# Fitting a nanobody to ferrous iron transport protein A

How can a binder cover a greasy patch ringed by charges of both signs? This site on ferrous iron transport protein A, from an unclassified Planctomycetaceae bacterium, poses that problem across a helix, a strand and a loop.

Target sequence: MSYTTGMELVPLCAMTAGETGLIREVDGTADFVKRLCEMGLSHGSEIQMLTPGTPCIVAVNHQRISLRGDDEMAIYVEILRPALKN

Starting nanobody: QVQLVESGGGSVQPGESLRLSCQASGRISELDDLAWYRQAPGKQRELVARILLDIVLLYGDSAWGRFTISRDNTRNTVYLQMTSLNVEDTAVYYCNGGPLRRSPSEPEQTYWGRGTQVTVSS

Here is the predicted structure of the unmutated complex.
């Protein structure tokens, strides 16, 4: 295959329990985004959905983060799927 | 200038609960980013919990499931509710806070309290 397939970009809140992904976009005011980055919520960070919902609970860098759905931010995640299924 | 003063520490037995309070001078509503850290003897200071605008709550590995951070802007206070305490929770607990918007020339500007001792022993 000459191109990558199976990459899925979703809003964080649409992830299902157990899914892992890479953060690709973090939207919000510049200051808010900077604080999120300090918490590990930045482009390229690996994130796992633990408990979907509002708030949702995710794991990043061995920490637990509770995120309440809000108009202040949007996080978009590229879902990581096994590259090869035998 | 903002001063943060912790209270509610003390000695308890394993399994008991404590609630720590951190009172801000001035209006705590201007401190959008609030956290609790702790430092046990001989160890480095570690993050326990952080709350950003009541929207994002972060818990360190040791606190998850047992500790809850919250804030009450009408009382100018941030809380750490601790349950199921054990000996390894013995530490000085520090309140930390700062505004969401920080000066470009002082991007690390935050304020620290002096700490409150929590001791868990049988």
């Amino acid at each position: 295959m000459s191109y990558t397939t199976g990459m899925e970009l979703v809003p964080l809140c649409a992830m299902t329990a157990g899914e892992t992904g890479l953060i690709r976009e973090v939207d919000g005011t510049a200051d808010f985004v900077k604080r999120l980055c300090e918490m590990g919520l930045s482009h390229g960070s690996e994130i796992q959905m633990l408990t979907p919902g509002t708030p949702c609970i995710v794991a990043v860098n061995h920490q637990r983060i509770s995120l309440r759905g809000d108009d202040e931010m949007a996080i978009y995640v590229e879902i990581l799927r096994p590259a090869l299924k035998n | 200038q903002v001063q943060l003063v912790e209270s509610g520490g003390g000695s308890v037995q394993p399994g008991e609960s404590l609630r720590l309070s951190c009172q801000a001078s001035g209006r705590i509503s201007e401190l959008d980013d609030l956290a609790w850290y702790r430092q046990a003897p001989g160890k480095q200071r570690e993050l326990v919990a952080r709350i950003l605008l009541d929207i994002v709550l972060l818990y360190g590995d040791s606190a998850w499931g047992r500790f809850t951070i919250s804030r009450d802007n009408t009382r100018n206070t941030v809380y750490l509710q601790m349950t199921s305490l054990n000996v390894e929770d013995t530490a000085v607990y520090y309140c930390n806070g700062g505004p969401l918007r920080r000066s470009p020339s002082e991007p690390e500007q935050t304020y620290w309290g002096r700490g409150t001792q929590v001791t868990v022993s049988s």

All structures and binding changes here are computer predictions, not laboratory measurements. Numbering is sequential along each chain, not by an antibody scheme.

Initially, the binder's CDR2 loop pairs with the target strand from Arg64 to Arg68, while CDR3 meets the helix around target Arg35.

## Mutant 1

Binder leucine 53 goes to arginine and leucine 57 to isoleucine. Leu53 has no lasting contact; Leu57 shares a backbone hydrogen bond with target Ser66.

This mutant is predicted to outperform the start, and both changes are kept. Ile57 preserves the bond, while binder Arg53 and Arg101 gain salt bridges to target Glu72 and Asp31, respectively. Charge pairing plausibly explains the gain.

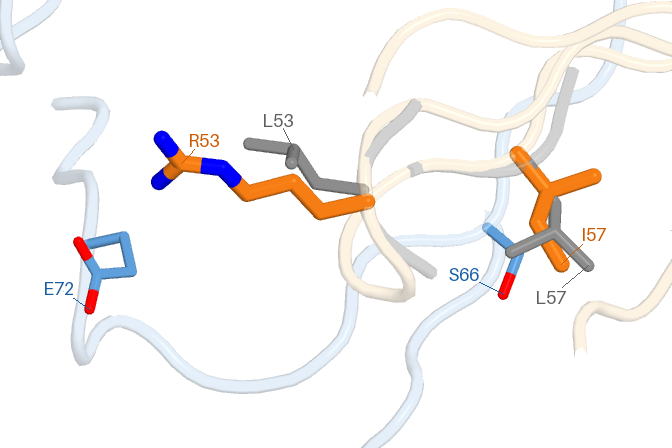
Leucine 53 to arginine and leucine 57 to isoleucine (old gray, new orange), with target Ser66 and Glu72 (blue). Only one of the repeated predictions is pictured each time, with dashes for its possible hydrogen bonds; only those that persist from model to model count as bonds in the text.

## Mutant 2

Isoleucine 57, paired with target Ser66, returns to leucine, and arginine 101, bridging to target Asp31, becomes glycine.

The predicted effect on binding is strongly unfavorable, and no reliable complex emerges. Since the start accommodates Leu57, suspicion falls on glycine, which removes a charge and may loosen CDR3.

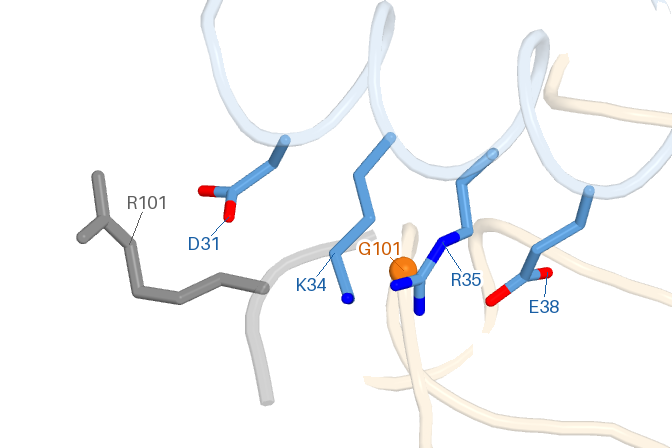
Arginine 101 to glycine, overlaid on the earlier pose near target Asp31 and Arg35.

## Mutant 3

Leucine 100 goes to phenylalanine and arginine 102 to asparagine. Both old residues lie against target Arg35, and Leu100 also meets target Phe32.

Predicted affinity declines from the best design so far. Phe100 adds contact with target Asp31, but Asn102 only grazes the helix and binder Arg101 stops packing there. The losses may outweigh the gains.

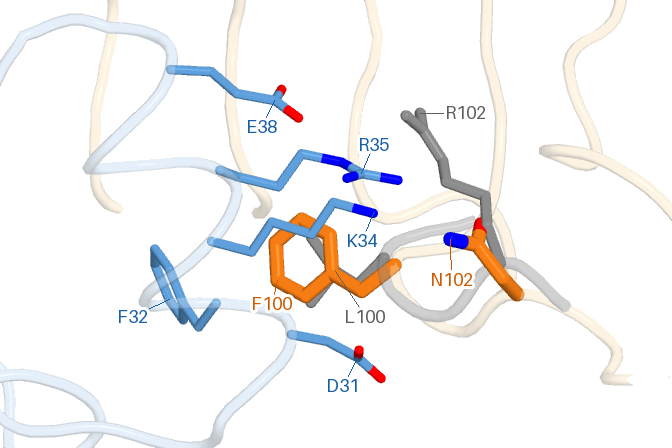
Leucine 100 to phenylalanine and arginine 102 to asparagine, with target Asp31, Phe32 and Arg35.

## Mutant 4

Leucine 52 goes to arginine, arginine 53 to asparagine, aspartate 54 to glutamate and tyrosine 59 to histidine. Their target partners include Met39, Glu72, Arg68 and Arg64, respectively.

Following these changes, modelled binding is greatly reduced, with no dependable placement. Burying a charge at 52 is one possible cause among several.

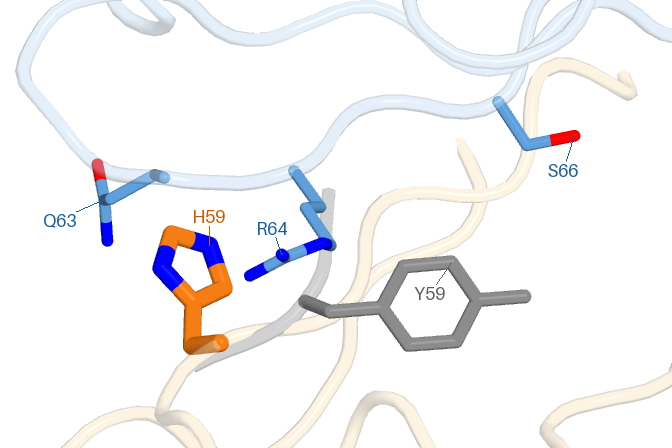
Tyrosine 59 to histidine, overlaid on the earlier pose near target Gln63, Arg64 and Ser66.

## Mutant 5

Isoleucine 55 goes to threonine and valine 56 to glycine. Ile55 covers target Phe32; Val56 nestles among target Leu36, Met39, Leu67 and Met73.

The complex is expected to hold far less tightly, and its geometry is uncertain. Both changes strip away nonpolar surface, probably hollowing the interface's core.

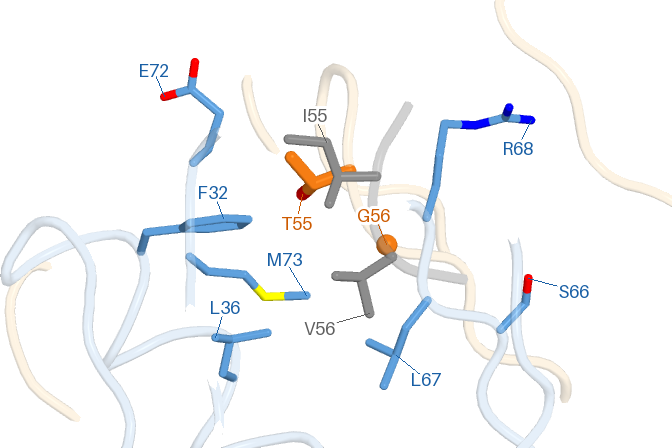
Isoleucine 55 to threonine and valine 56 to glycine, overlaid on the earlier pose near target Phe32, Leu36 and Leu67.

## Mutant 6

Leucine 52, against target Phe32, Arg35 and Met39, goes to proline, and tyrosine 59, backbone-paired with target Arg64, to lysine.

This mutant is predicted to fall far short of the best design so far, without a trustworthy pose. Proline may distort CDR2, and target Arg64 may repel lysine.

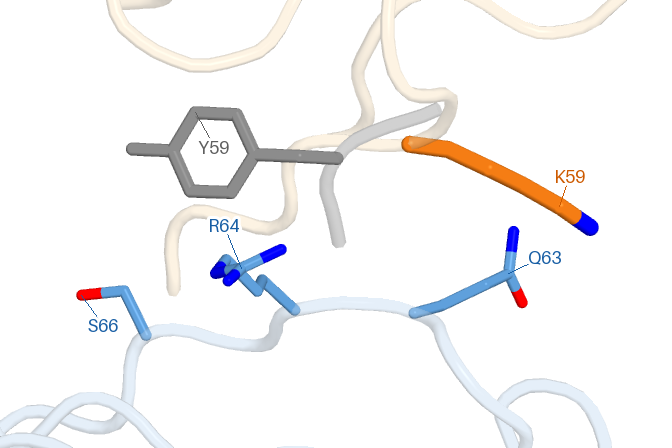
Tyrosine 59 to lysine, overlaid on the earlier pose near target Gln63 and Arg64.

## Mutant 7

Arginine 101, bridging to target Asp31, goes to threonine, and arginine 102, alongside target Arg35, to glutamine.

The computed effect on binding is unfavorable. Gln102 makes a backbone hydrogen bond with target Arg35, but Thr101 scarcely reaches target Asp31. Relieving repulsion apparently cannot repay the lost contacts, which include binder Arg50's bridge to target Glu38.

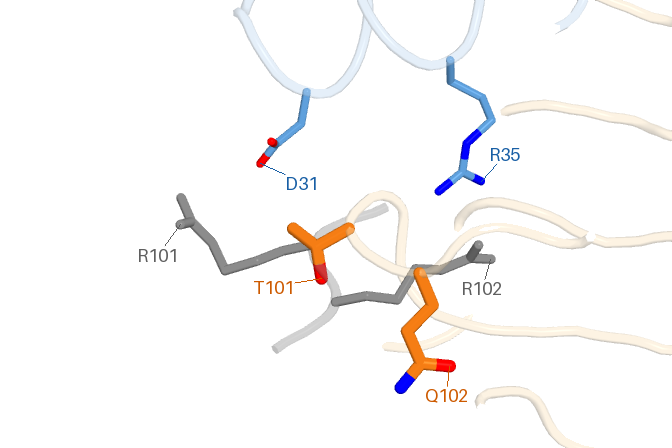
Arginine 101 to threonine and arginine 102 to glutamine near target Asp31 and Arg35, with the old binder overlaid on the new pose.

## Mutant 8

Arginine 50 goes to proline, isoleucine 55 to phenylalanine, isoleucine 57 to methionine and leucine 100 to asparagine. Arg50 bridges to target Glu38, Ile57 pairs with target Ser66, and the others touch target Phe32.

Predicted affinity declines steeply, leaving the placement unresolved. A disrupted backbone or poorer packing could be responsible.

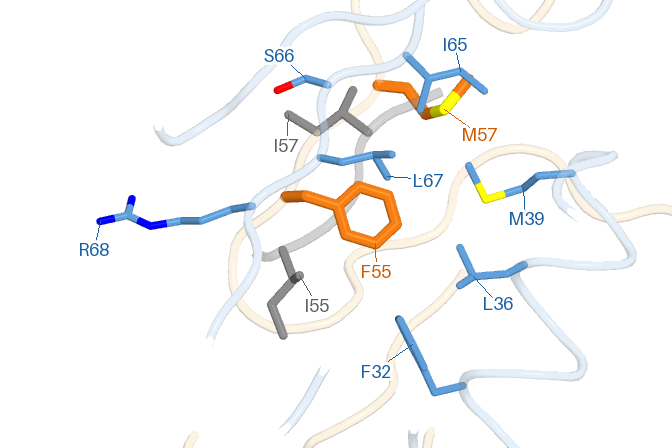
Isoleucine 55 to phenylalanine and isoleucine 57 to methionine, with target Phe32 and Ser66.

## Mutant 9

Tyrosine 59, paired with target Arg64, goes to serine, and leucine 100, against target Phe32 and Arg35, to glutamine.

Afterward, modelled binding is much weaker, with no convincing complex. Serine may support the strand poorly, and polar glutamine may be ill suited to target Phe32.

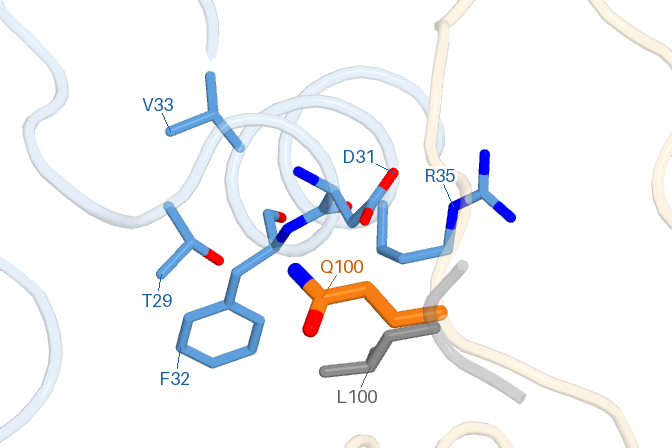
Leucine 100 to glutamine, overlaid on the earlier pose near target Phe32 and Arg35.

## Mutant 10

Arginine 53 goes to methionine, isoleucine 55 to proline, tyrosine 59 to methionine and arginine 102 to tyrosine. Their target partners include Glu72, Arg68, Arg64 and Arg35, respectively.

This mutant is expected to bind far less tightly and cannot be placed reliably. Losing the charge at 53 may contribute, as may proline, which lacks the amide hydrogen used in strand pairing.

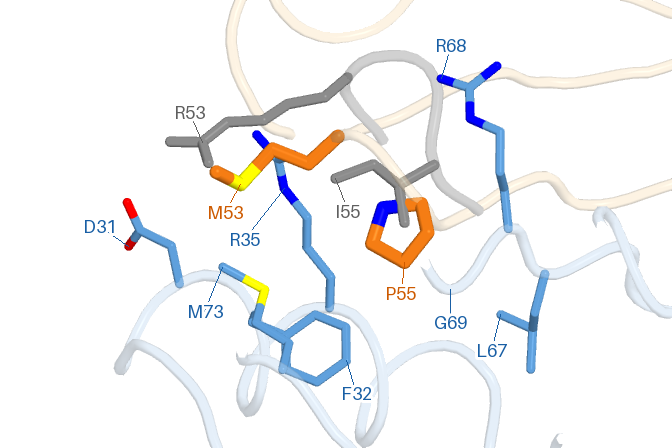
Isoleucine 55 to proline and arginine 53 to methionine, with target Phe32 and Arg68.

## Mutant 11

Glutamate 30, without a steady partner, goes to aspartate, and leucine 100, against target Phe32 and Arg35, to phenylalanine.

The result is predicted to outperform mutant 1, and both changes are kept. Asp30 remains unengaged, while Phe100 spans target Asp31, Phe32 and Arg35. Binder Asp33 and Glu108 gain bridges to target Arg35 and Lys34, respectively. The broader ring plausibly helps, though mutant 3 shows that it guarantees nothing.

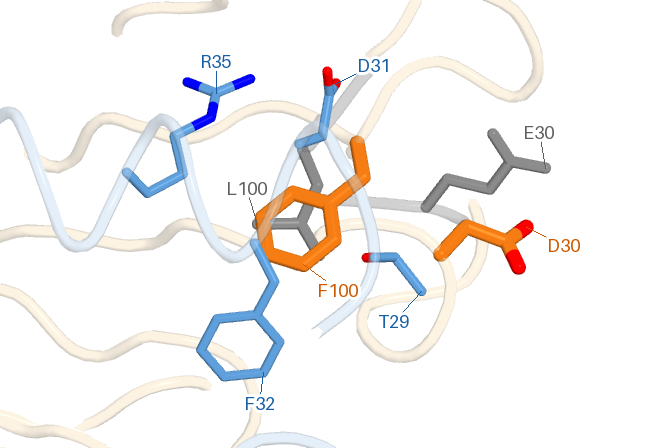
Leucine 100 to phenylalanine and glutamate 30 to aspartate, with target Asp31, Phe32 and Arg35.

## Mutant 12

Serine 29, without lasting contacts, goes to valine, and leucine 58, against target Met39, Gln63 and Ile65, to glutamine.

The predicted effect on binding is strongly unfavorable. Val29 finds no partner and Gln58 hydrogen-bonds to target Gln63. Elsewhere, binder Val56 leaves target Leu36, and Phe100 leaves target Asp31 and Phe32, suggesting a costly shift in packing.

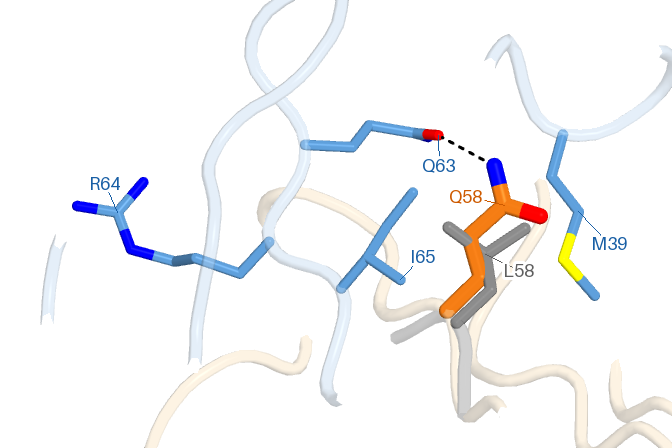
Leucine 58 to glutamine, with target Met39, Gln63 and Ile65.

## Mutant 13

Leucine 58, with those same neighbors, goes to glutamine, and arginine 102, now without steady contacts, to asparagine.

Computed affinity declines from the best design so far. Gln58 bonds to target Gln63 but leaves target Ile65, and Asn102 merely brushes target Asp31. Binder Arg101 loses its bridge to that aspartate, a possible cause.

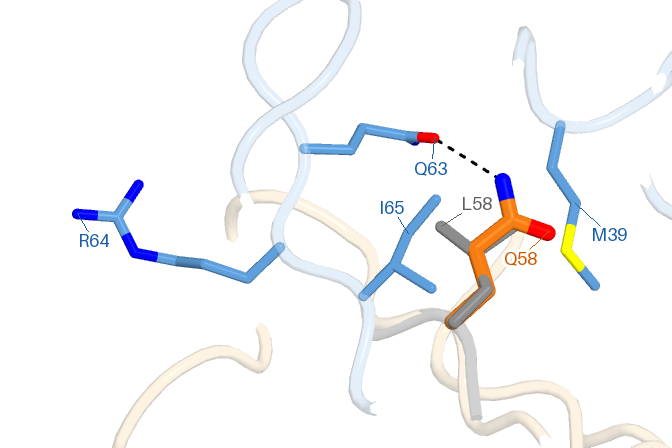
Leucine 58 to glutamine, beside target Met39, Gln63 and Ile65.

## Mutant 14

Leucine 52 goes to arginine, isoleucine 55 to serine, isoleucine 57 to leucine and arginine 101 to asparagine. The first two cover target Phe32; the others engage target Ser66 and Asp31.

With these changes, predicted binding drops sharply and no clear pose remains. As in mutants 4 and 5, polar groups on the greasy patch are a likely burden.

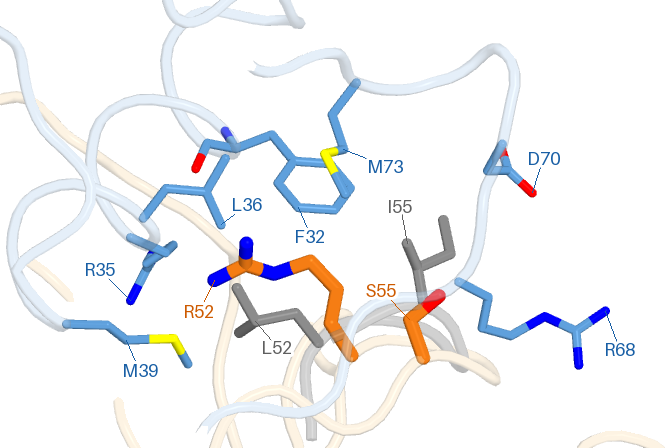
Isoleucine 55 to serine and leucine 52 to arginine, overlaid on the earlier pose near target Phe32 and Met39.

## Mutant 15

Serine 29 goes to valine, leucine 58 to glutamine, glycine 98 to aspartate and serine 105 to asparagine. Only Leu58 has steady contacts, with target Met39, Gln63 and Ile65.

This mutant is expected to bind more tightly than mutant 11, and all four changes are kept. Gln58 again bonds to target Gln63, and Asp98 gains a salt bridge and backbone hydrogen bond to target Arg35. Only Asp98 and Asn105 distinguish this design from mutant 12; since Asn105 has no steady partner, Asp98 is the likelier contributor.

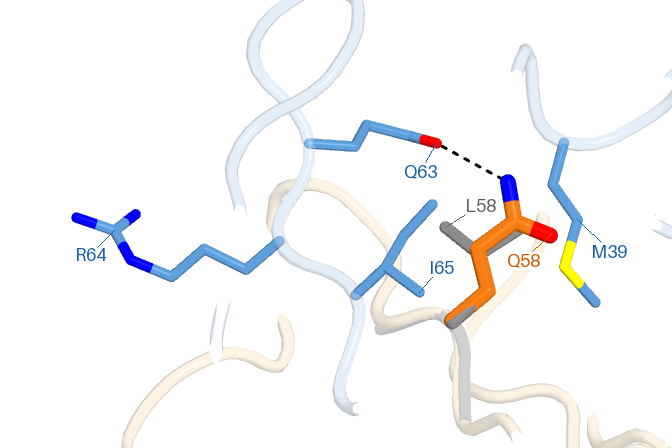
Leucine 58 to glutamine, near target Met39, Gln63 and Ile65.

## Mutant 16

Tyrosine 59, paired with target Arg64, goes to isoleucine, and phenylalanine 100, spanning target Asp31, Phe32 and Arg35, to leucine.

This mutant is predicted to greatly underperform the best design so far. Ile59 keeps the backbone bond, but Leu100 reaches only target Arg35, and binder Gln58 loses target Met39 and Gln63. Either change could be loosening the fit.

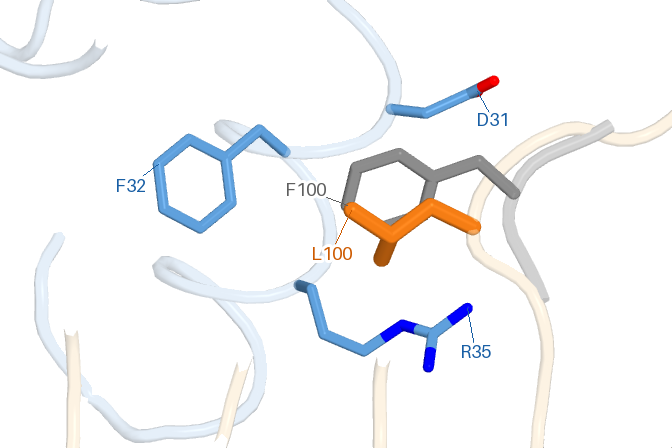
Phenylalanine 100 to leucine, with target Asp31, Phe32 and Arg35.

## What this target wants

Mutant 15 is the best overall, with far better predicted binding than the start.

Final sequence: QVQLVESGGGSVQPGESLRLSCQASGRIVDLDDLAWYRQAPGKQRELVARILRDIVIQYGDSAWGRFTISRDNTRNTVYLQMTSLNVEDTAVYYCNGDPFRRSPNEPEQTYWGRGTQVTVSS

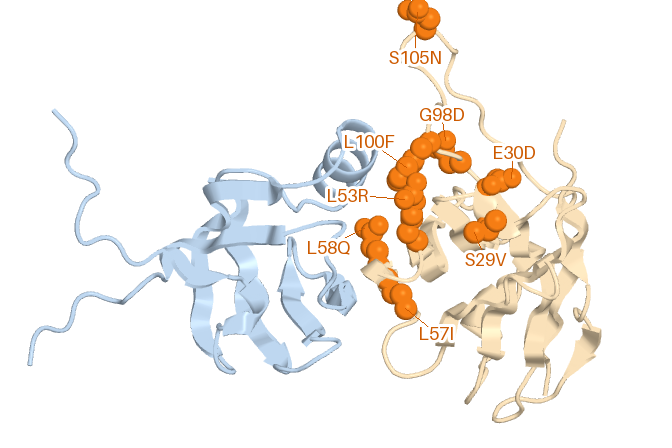
The final complex, target pale blue and binder pale orange, with side chains that differ from the start as orange spheres.

The predictions favor a nonpolar center: binder Leu52, Ile55 and Val56 over the target patch of Phe32, Leu36 and Met39, with phenylalanine at 100 against the helix. Binder positions 55, 57 and 59 supply backbone pairing, and every mutant replacing Tyr59 fares much worse.

Around the rim, they favor complementary charges: binder Arg50, Arg53 and Arg101 near target Glu38, Glu72 and Asp31, binder Asp33 and Asp98 at target Arg35, and binder Glu108 at target Lys34.

They disfavor proline in CDR2, polar or tiny side chains in the center, and removing Arg101. Because every mutant combines changes, these preferences remain inferences, and Gln58 shows how one change can accompany either a loss or a gain.